The target is a 4'-phosphopantetheinyl transferase superfamily protein from Adlercreutzia.

Target sequence: MTSAGSPEGEVLMVLPEGLALSKGERAALRRLSPRLGLPDEAPPPSWESDAVLLLKRHLLRRSGGREIRRTTEGKPFIDGQPFFWSLSHDPSLVCAAVAPTAVGIDVEPVAPVTDAAMAALCRVVPQRWARWVMGASEGRARALRFARAWTTAEAALKAMGVGFSHDGVELAGWGGEWLSRGRIVNGCMISVVTRGALLLRWRFVSRTPSGRVGLFSEERGA

Starting minibinder: MRISRRDLEHHIRLLSRYAPLYARRLGVSSSLTVERSREGGRVIITLIVRVGDEVIEETLELDPDS

A model of the two together, with the target as the first chain:
Amino acid sequence: MTSAGSPEGEVLMVLPEGLALSKGERAALRRLSPRLGLPDEAPPPSWESDAVLLLKRHLLRRSGGREIRRTTEGKPFIDGQPFFWSLSHDPSLVCAAVAPTAVGIDVEPVAPVTDAAMAALCRVVPQRWARWVMGASEGRARALRFARAWTTAEAALKAMGVGFSHDGVELAGWGGEWLSRGRIVNGCMISVVTRGALLLRWRFVSRTPSGRVGLFSEERGA
Amino acid sequence: MRISRRDLEHHIRLLSRYAPLYARRLGVSSSLTVERSREGGRVIITLIVRVGDEVIEETLELDPDS
Repeated sequence: MTSAGSPEGEVLMVLPEGLALSKGERAALRRLSPRLGLPDEAPPPSWESDAVLLLKRHLLRRSGGREIRRTTEGKPFIDGQPFFWSLSHDPSLVCAAVAPTAVGIDVEPVAPVTDAAMAALCRVVPQRWARWVMGASEGRARALRFARAWTTAEAALKAMGVGFSHDGVELAGWGGEWLSRGRIVNGCMISVVTRGALLLRWRFVSRTPSGRVGLFSEERGA
Repeated sequence: MRISRRDLEHHIRLLSRYAPLYARRLGVSSSLTVERSREGGRVIITLIVRVGDEVIEETLELDPDS
């Protein structure tokens, strides 16, 4: 029986409390790093970098590919991958999106809006998004709108690739070819930009203290 | 304005991504400079973002709790 509903995307989320690796597990994961497309500068070990590697290992296994490579622009990919994917990380939250169509994800903490940050936003997003952010008169309300606009712009960049136009991106709940859905997790705004409407399944990745890897926590949400 | 260390680190990361993207669109260079100084026990952070001839400079006070 095939479903007549919308195609599905998946958002995998790793929280600091959800990832507890032993020294041996960390070492084993890091021995895989040459195949996981690490950037030229390897950061010191941290839960954030461990979570990134764990998600990349998951994506590589899911693809059936041999390694994660990078384009000349530095964008990670897997030869012959049967899905689109995007990854974003922050010291508070690491996420990946997987979808049957173009997808981008971005994660940023919800933080007070500085003058420099606002000036940057005005250069990156359409003017109407900047006005929407400035239209909020409250500290937290403006911080939320800023994070939403910024993460949508970054996610759109990833979904569309080099040379995209922000004019083609719509915030969640608006029409258009590209849709943005947002969610707040652990003080961070997550925006996922997809081509067309997808049912998004939001899943937490976790490990038990027993050291087993790959267990997912119970899915929460609509 | 006053800012926590966590929020400062976030804004530095944000500006570090913004400046190269904007500079590439304009065919110019970019830089981000973060300077720290003290004024009477207060820690002052100066952020200087340069994209070609365009300069954004902002001073912030670092929250002593961070």

Every structure described here, and every gain, loss or tie, is a computational estimate rather than a measurement.

What does L15V/E58K/L60I do to the starting binder?

Prediction: It greatly weakens binding, and no reliable complex emerges. Originally the binder's L15 rests on target A116, L60 rests on T114, and E58 hydrogen-bonds to the backbone of D115 and A116. Lysine cannot accept hydrogen bonds as glutamate does, which may outweigh removing a negative charge near D115.

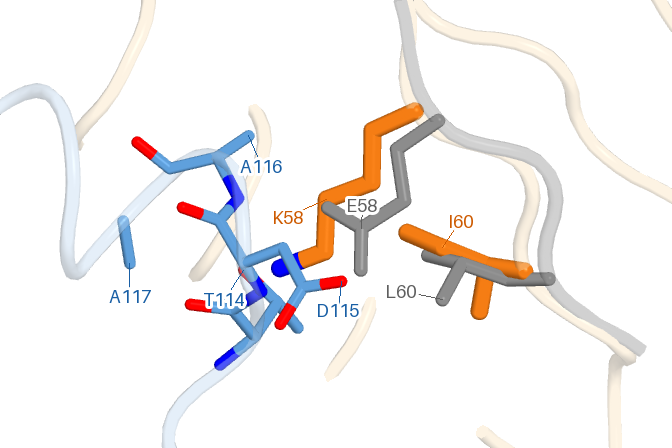
E58K and L60I overlaid on the earlier pose near T114, D115 and A116, with old side chains gray, new ones orange and target residues blue. Only one of the repeated predictions is pictured each time, with dashes for its possible hydrogen bonds; the text follows the consensus of the predictions, so the two can differ.

How does R13L/L14F/Y18L fare on the binder's first helix?

Prediction: It is far inferior by the score, with no trustworthy pose. Leucine cannot replace R13's salt bridge to target D90. The other mutations reshape the hydrophobic face, where L14 meets target F146 and W150, and Y18 meets A120, V124 and W150.

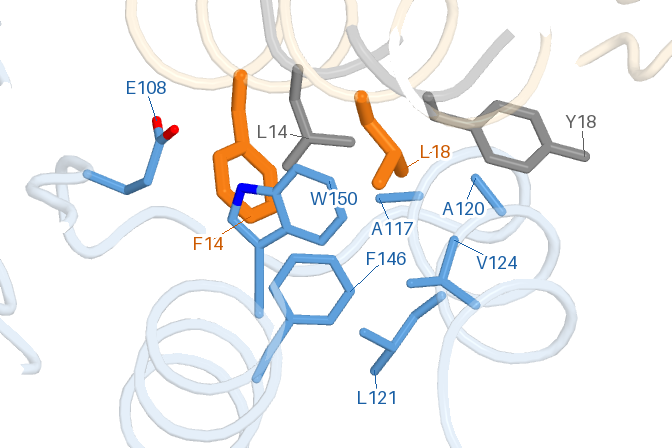
Y18L and L14F beside target A120, V124, F146 and W150.

What about L15I/Y18F/E58L?

Prediction: This variant is much less likely to bind, by the model, which cannot place it with confidence. The helix mutations are chemically conservative, whereas leucine at 58 cannot hydrogen-bond to the target backbone. That makes E58L a suspect, though it is not tested alone.

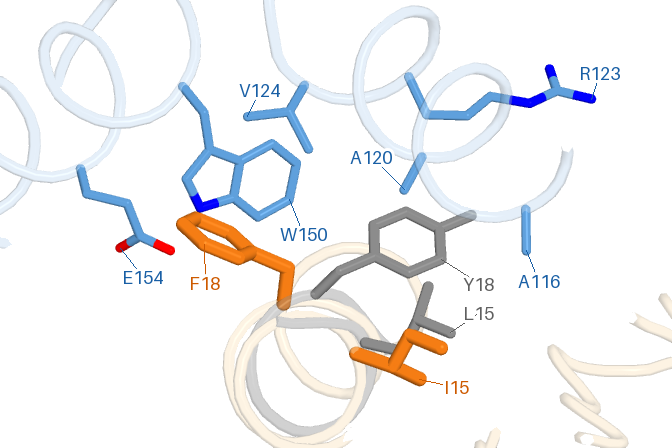
Y18F and L15I overlaid on the earlier pose near target A116, A120, V124 and W150.

Does R25Q, further along that helix, make a difference?

Prediction: It is harmless, with about the same result as before. R25 has no stable partner, and glutamine touches target F164 to no evident benefit. The starting design remains the current lead.

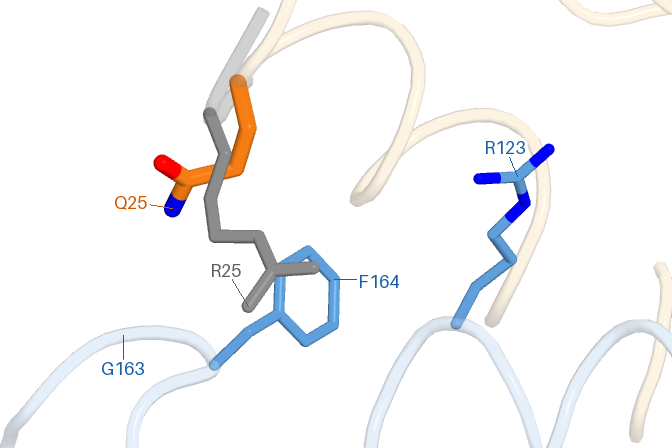
R25Q near target R123, G163 and F164.

What follows from M1A/H10F/R17H?

Prediction: Binding is severely impaired, and the pose is uncertain. The binder's M1 had lain against target T114, H10 against E108, P109 and A111, and R17 had paired with E108. Histidine, shorter than arginine and mostly neutral, probably cannot sustain that salt bridge.

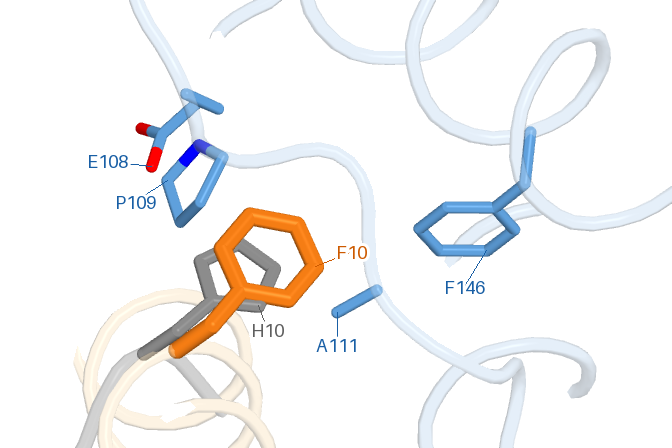
H10F beside target E108, P109, A111 and F146.

And E35R, a charge reversal on the binder's first strand?

Prediction: It is helpful, and the variant becomes the current lead. Neither side chain holds a steady contact with the target, and the binder's Y18 even loses touch with target W150. The contacts do not explain this gain.

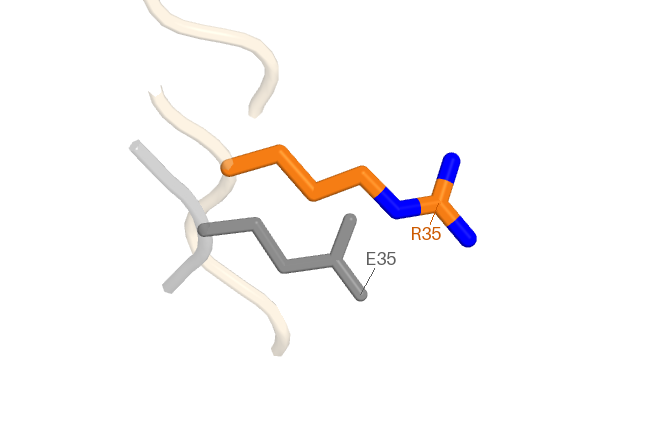
E35R, with no target residue close enough to draw.

With R35 in place, what does L15Y do?

Prediction: It weakens binding. Tyrosine keeps leucine's contact with target A116, adds A117 and hydrogen-bonds to that residue's backbone. Elsewhere, the binder's R25 gains target F164 while H11 stops packing on T114. The larger ring may shift the helix, so an extra hydrogen bond need not pay off.

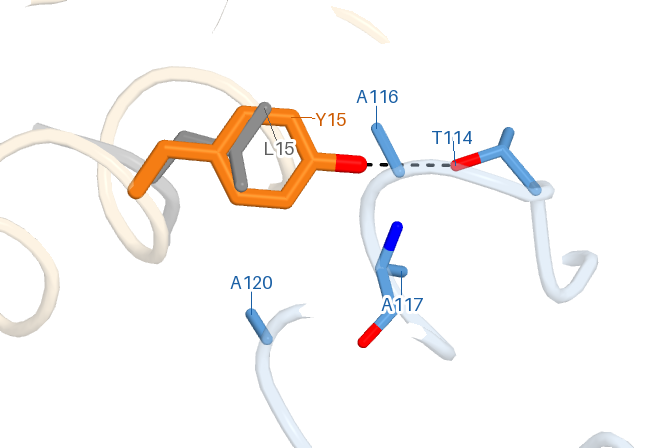
L15Y beside target T114, A116, A117 and A120.

How does R6L/R25A/L60Y compare with the current lead?

Prediction: It is far inferior by the score, and the binder docks differently. Leucine forfeits R6's hydrogen bond to target S92, and residue 60 moves from T114 to A116. R25 had only grazed the target, whereas A25 touches F164 and forms backbone hydrogen bonds with G163 and F164. These evidently do not compensate.

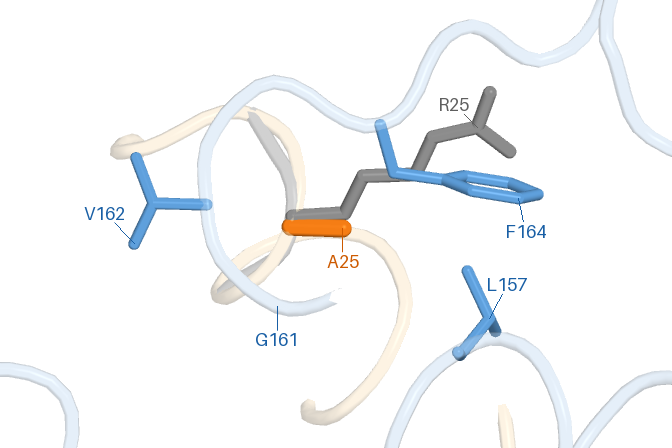
R25A near target L157, G161, V162 and F164, with the old binder overlaid on the new pose.

What happens with D7Q/R13M/R17Y?

Prediction: Binding is much weaker, with no dependable pose. The binder's D7 had packed against target A111 and P112, while R13 and R17 paired with D90 and E108. Removing both positive charges plausibly leaves this acidic patch without partners.

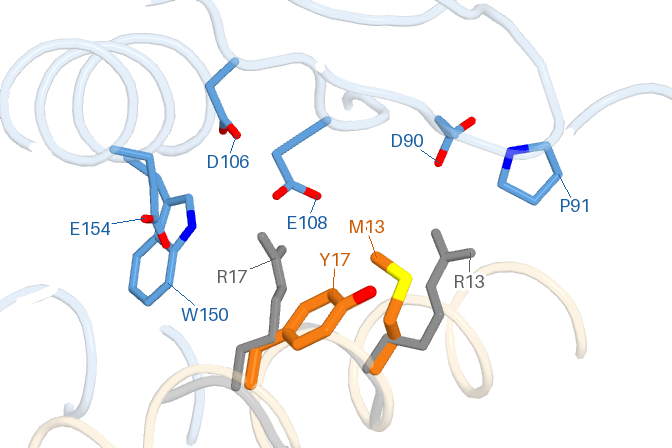
R17Y and R13M overlaid on the earlier pose near target D90, E108, W150 and E154.

Where does H11N/Y18F/D63S leave the design?

Prediction: It greatly improves binding and becomes the current lead, retaining R35. N11 trades histidine's hydrogen bond to the target's P112 backbone for one to T114. F18 keeps A120, R123 and V124 and regains W150, a largely nonpolar patch that may suit a ring without a hydroxyl. Residue 63 has no steady contact either way. No mutation can claim sole credit, but Y18F is evidently tolerable here, despite its part in the third trial.

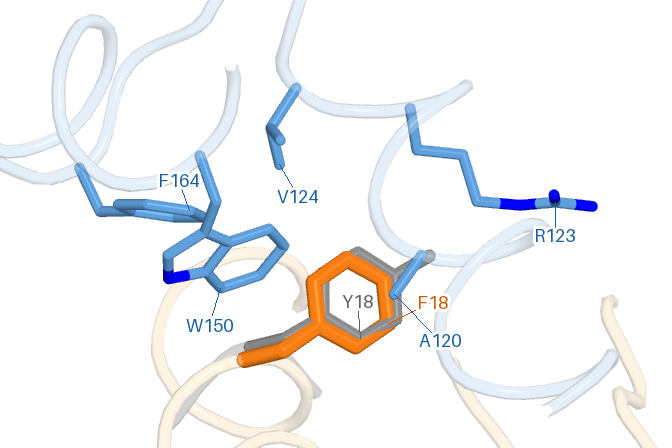
Y18F among target A120, R123, V124 and W150.

What is the effect of F18L/Y22K/E54A?

Prediction: The combination is very harmful. Leucine at 18 keeps the hydrophobic partners but no longer reaches target R123, and alanine removes E54's salt bridge to that arginine. K22 still touches R123, as Y22 did, but brings a like charge. All three mutations may therefore make the binder less hospitable to R123.

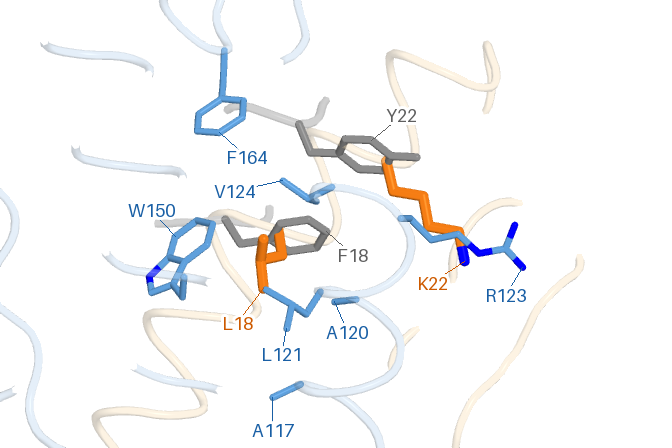
F18L and Y22K near target A120, R123, V124 and W150.

How does the design respond to S16A/P20R/I48T?

Prediction: It is more likely to bind, by the model, and all three mutations join the current lead. None of these positions steadily touches the target, before or after. The binder's E58, however, gains a hydrogen bond to target T114 and packs on A116 instead of D115. Alanine and arginine favor helices more than serine and proline do, so the benefit may come through the binder's fold.

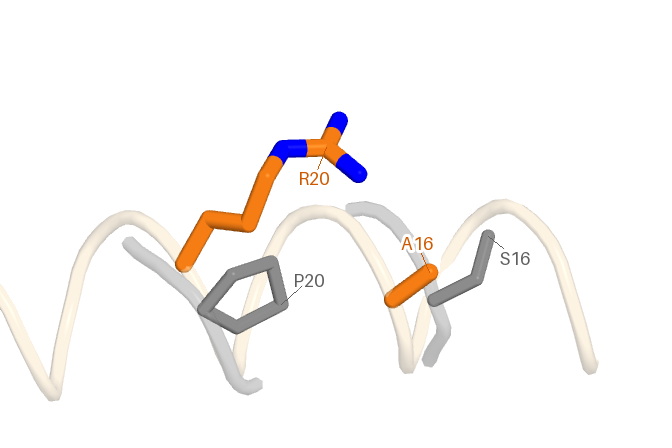
S16A and P20R, with no target residue close enough to draw.

What does D7S/E54L/L60R bring?

Prediction: It sharply impairs binding. S7 only brushes target P112, where D7 packed, and R60 gives up leucine's snug contact with T114. L54 touches R123 but cannot form a salt bridge. The binder's M1 and I56 also lose T114 and R123 respectively, suggesting a looser interface despite H10 gaining A111.

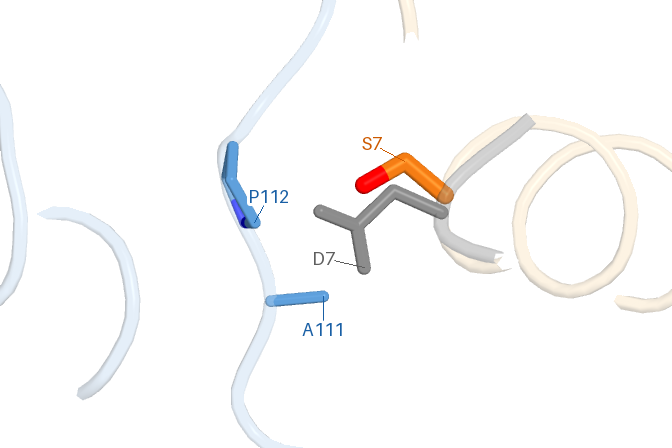
D7S beside target A111 and P112.

And H10R/R25Y/E54R?

Prediction: By the score, it is far inferior. Residue 10 keeps target P109 but swaps E108 for A111, and Y25 settles against G163 and F164. R54 turns the salt bridge with target R123 into a meeting of positive charges, the most obvious likely cost.

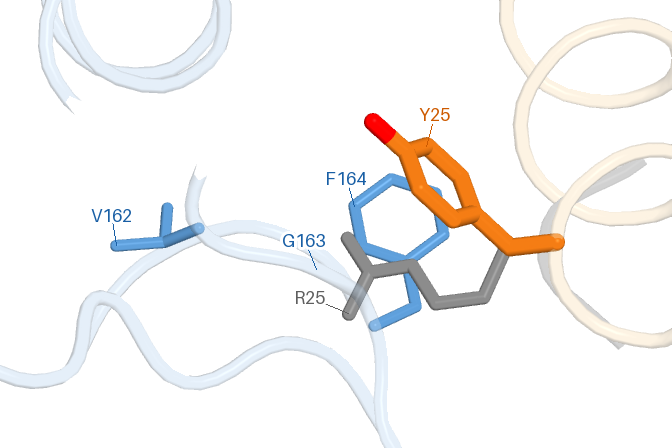
R25Y near target V162, G163 and F164, with the old binder overlaid on the new pose.

What does the model make of L14Y/R17P/R25F?

Prediction: Binding is far less likely, and no convincing pose is found. In the current lead, L14 fits against target A117, F146 and W150, where tyrosine may be too bulky. Proline removes R17's salt bridges to E108 and E154 and may kink the helix. R25 had little contact to lose.

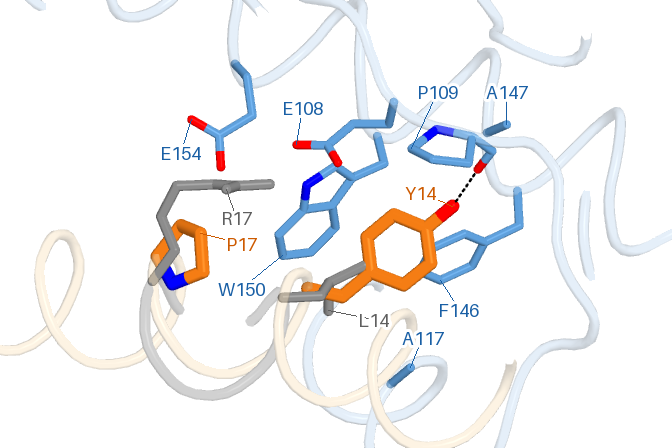
L14Y and R17P near target E108, F146, W150 and E154.

How does D7N/F18L/L21Y turn out?

Prediction: It impairs binding. N7 still packs on target P112, and Y21 reaches V124 and L157 where leucine only skimmed E154. L18 keeps A120 and W150 and adds L121, but loses R123 and V124. The binder's N11 also shifts its hydrogen bonding to the backbone of P112 and T114. Leucine may fill the patch at 18 less well than phenylalanine.

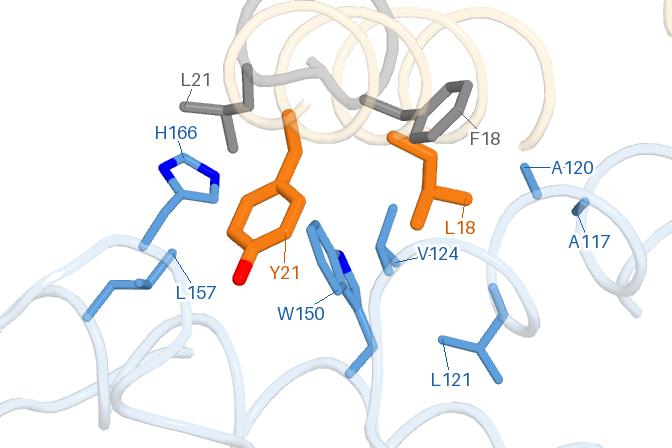
F18L and L21Y near target A120, L121, V124, W150 and L157.

What does I56N do on the binder's third strand?

Prediction: It is harmful. Isoleucine covers target A116, A119 and R123, whereas polar asparagine scarcely reaches A119. The binder's L14 also loses A117, and E58 loses its hydrogen bond to T114 and its packing on A116. This lone mutation suggests that a hydrophobic residue at 56 helps seat its neighbors.

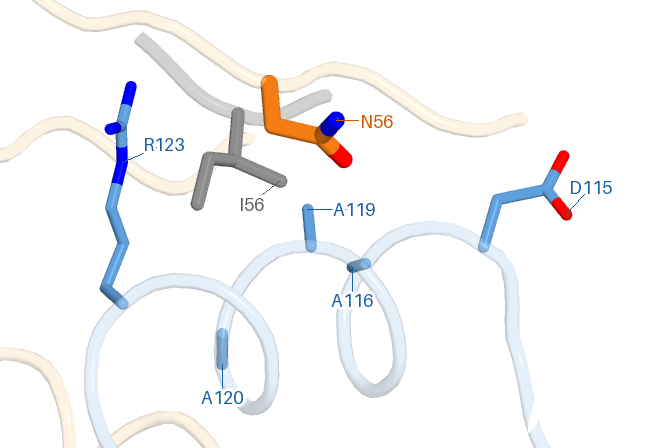
I56N beside target A116, A119 and R123.

What comes of L15Y/R25I/I56D?

Prediction: It greatly weakens binding, leaving no credible pose. L15Y was already unfavorable alone, and aspartate puts a charge where I56 covered the target's alanines. R25 only grazed target G168, so its replacement is a less obvious cause.

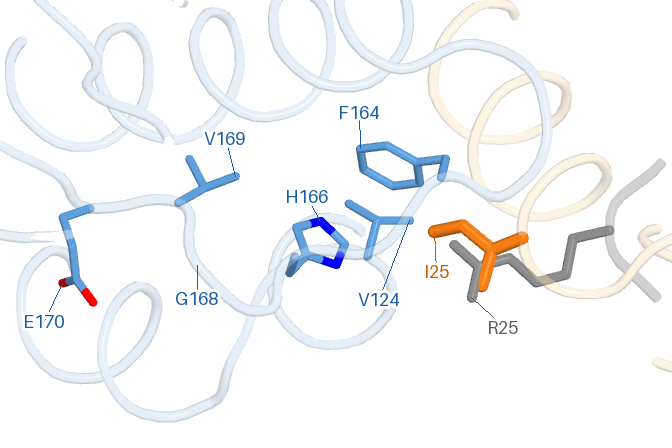
R25I near target F164, H166, G168 and E170.

The best design overall carries H11N/S16A/Y18F/P20R/E35R/I48T/D63S. It is far superior to the start by the score, and its interface is modelled with confidence.

Final sequence: MRISRRDLEHNIRLLARFARLYARRLGVSSSLTVRRSREGGRVIITLTVRVGDEVIEETLELSPDS

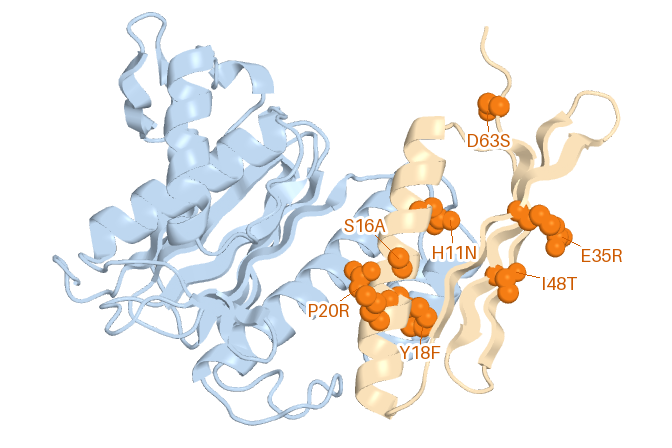
The final complex, with the target pale blue, the binder pale orange and side chains that differ from the start as orange spheres.

What, then, does this target want? The predictions favor a hydrophobic center: binder L14 against target F146 and W150, F18 across A120, V124 and W150, L15 on A116, and I56 over A116 and A119. Around it they favor complementary charges, with binder R17 facing E108 and E154, and E54 facing R123, which Y22 also touches. Along the target's stretch from P109 to A116, they favor hydrogen bonds from N11 and E58 and packing from M1, D7, H10 and L60.

The clearest things to avoid, each tested alone, are tyrosine at 15 and asparagine at 56. Combined mutations also argue against leucine at 18, an aromatic ring at 14, and giving up R17, E54 or E58, though they cannot assign individual blame. New contacts from position 25 never accompany a predicted gain, while mutations away from the interface sometimes do.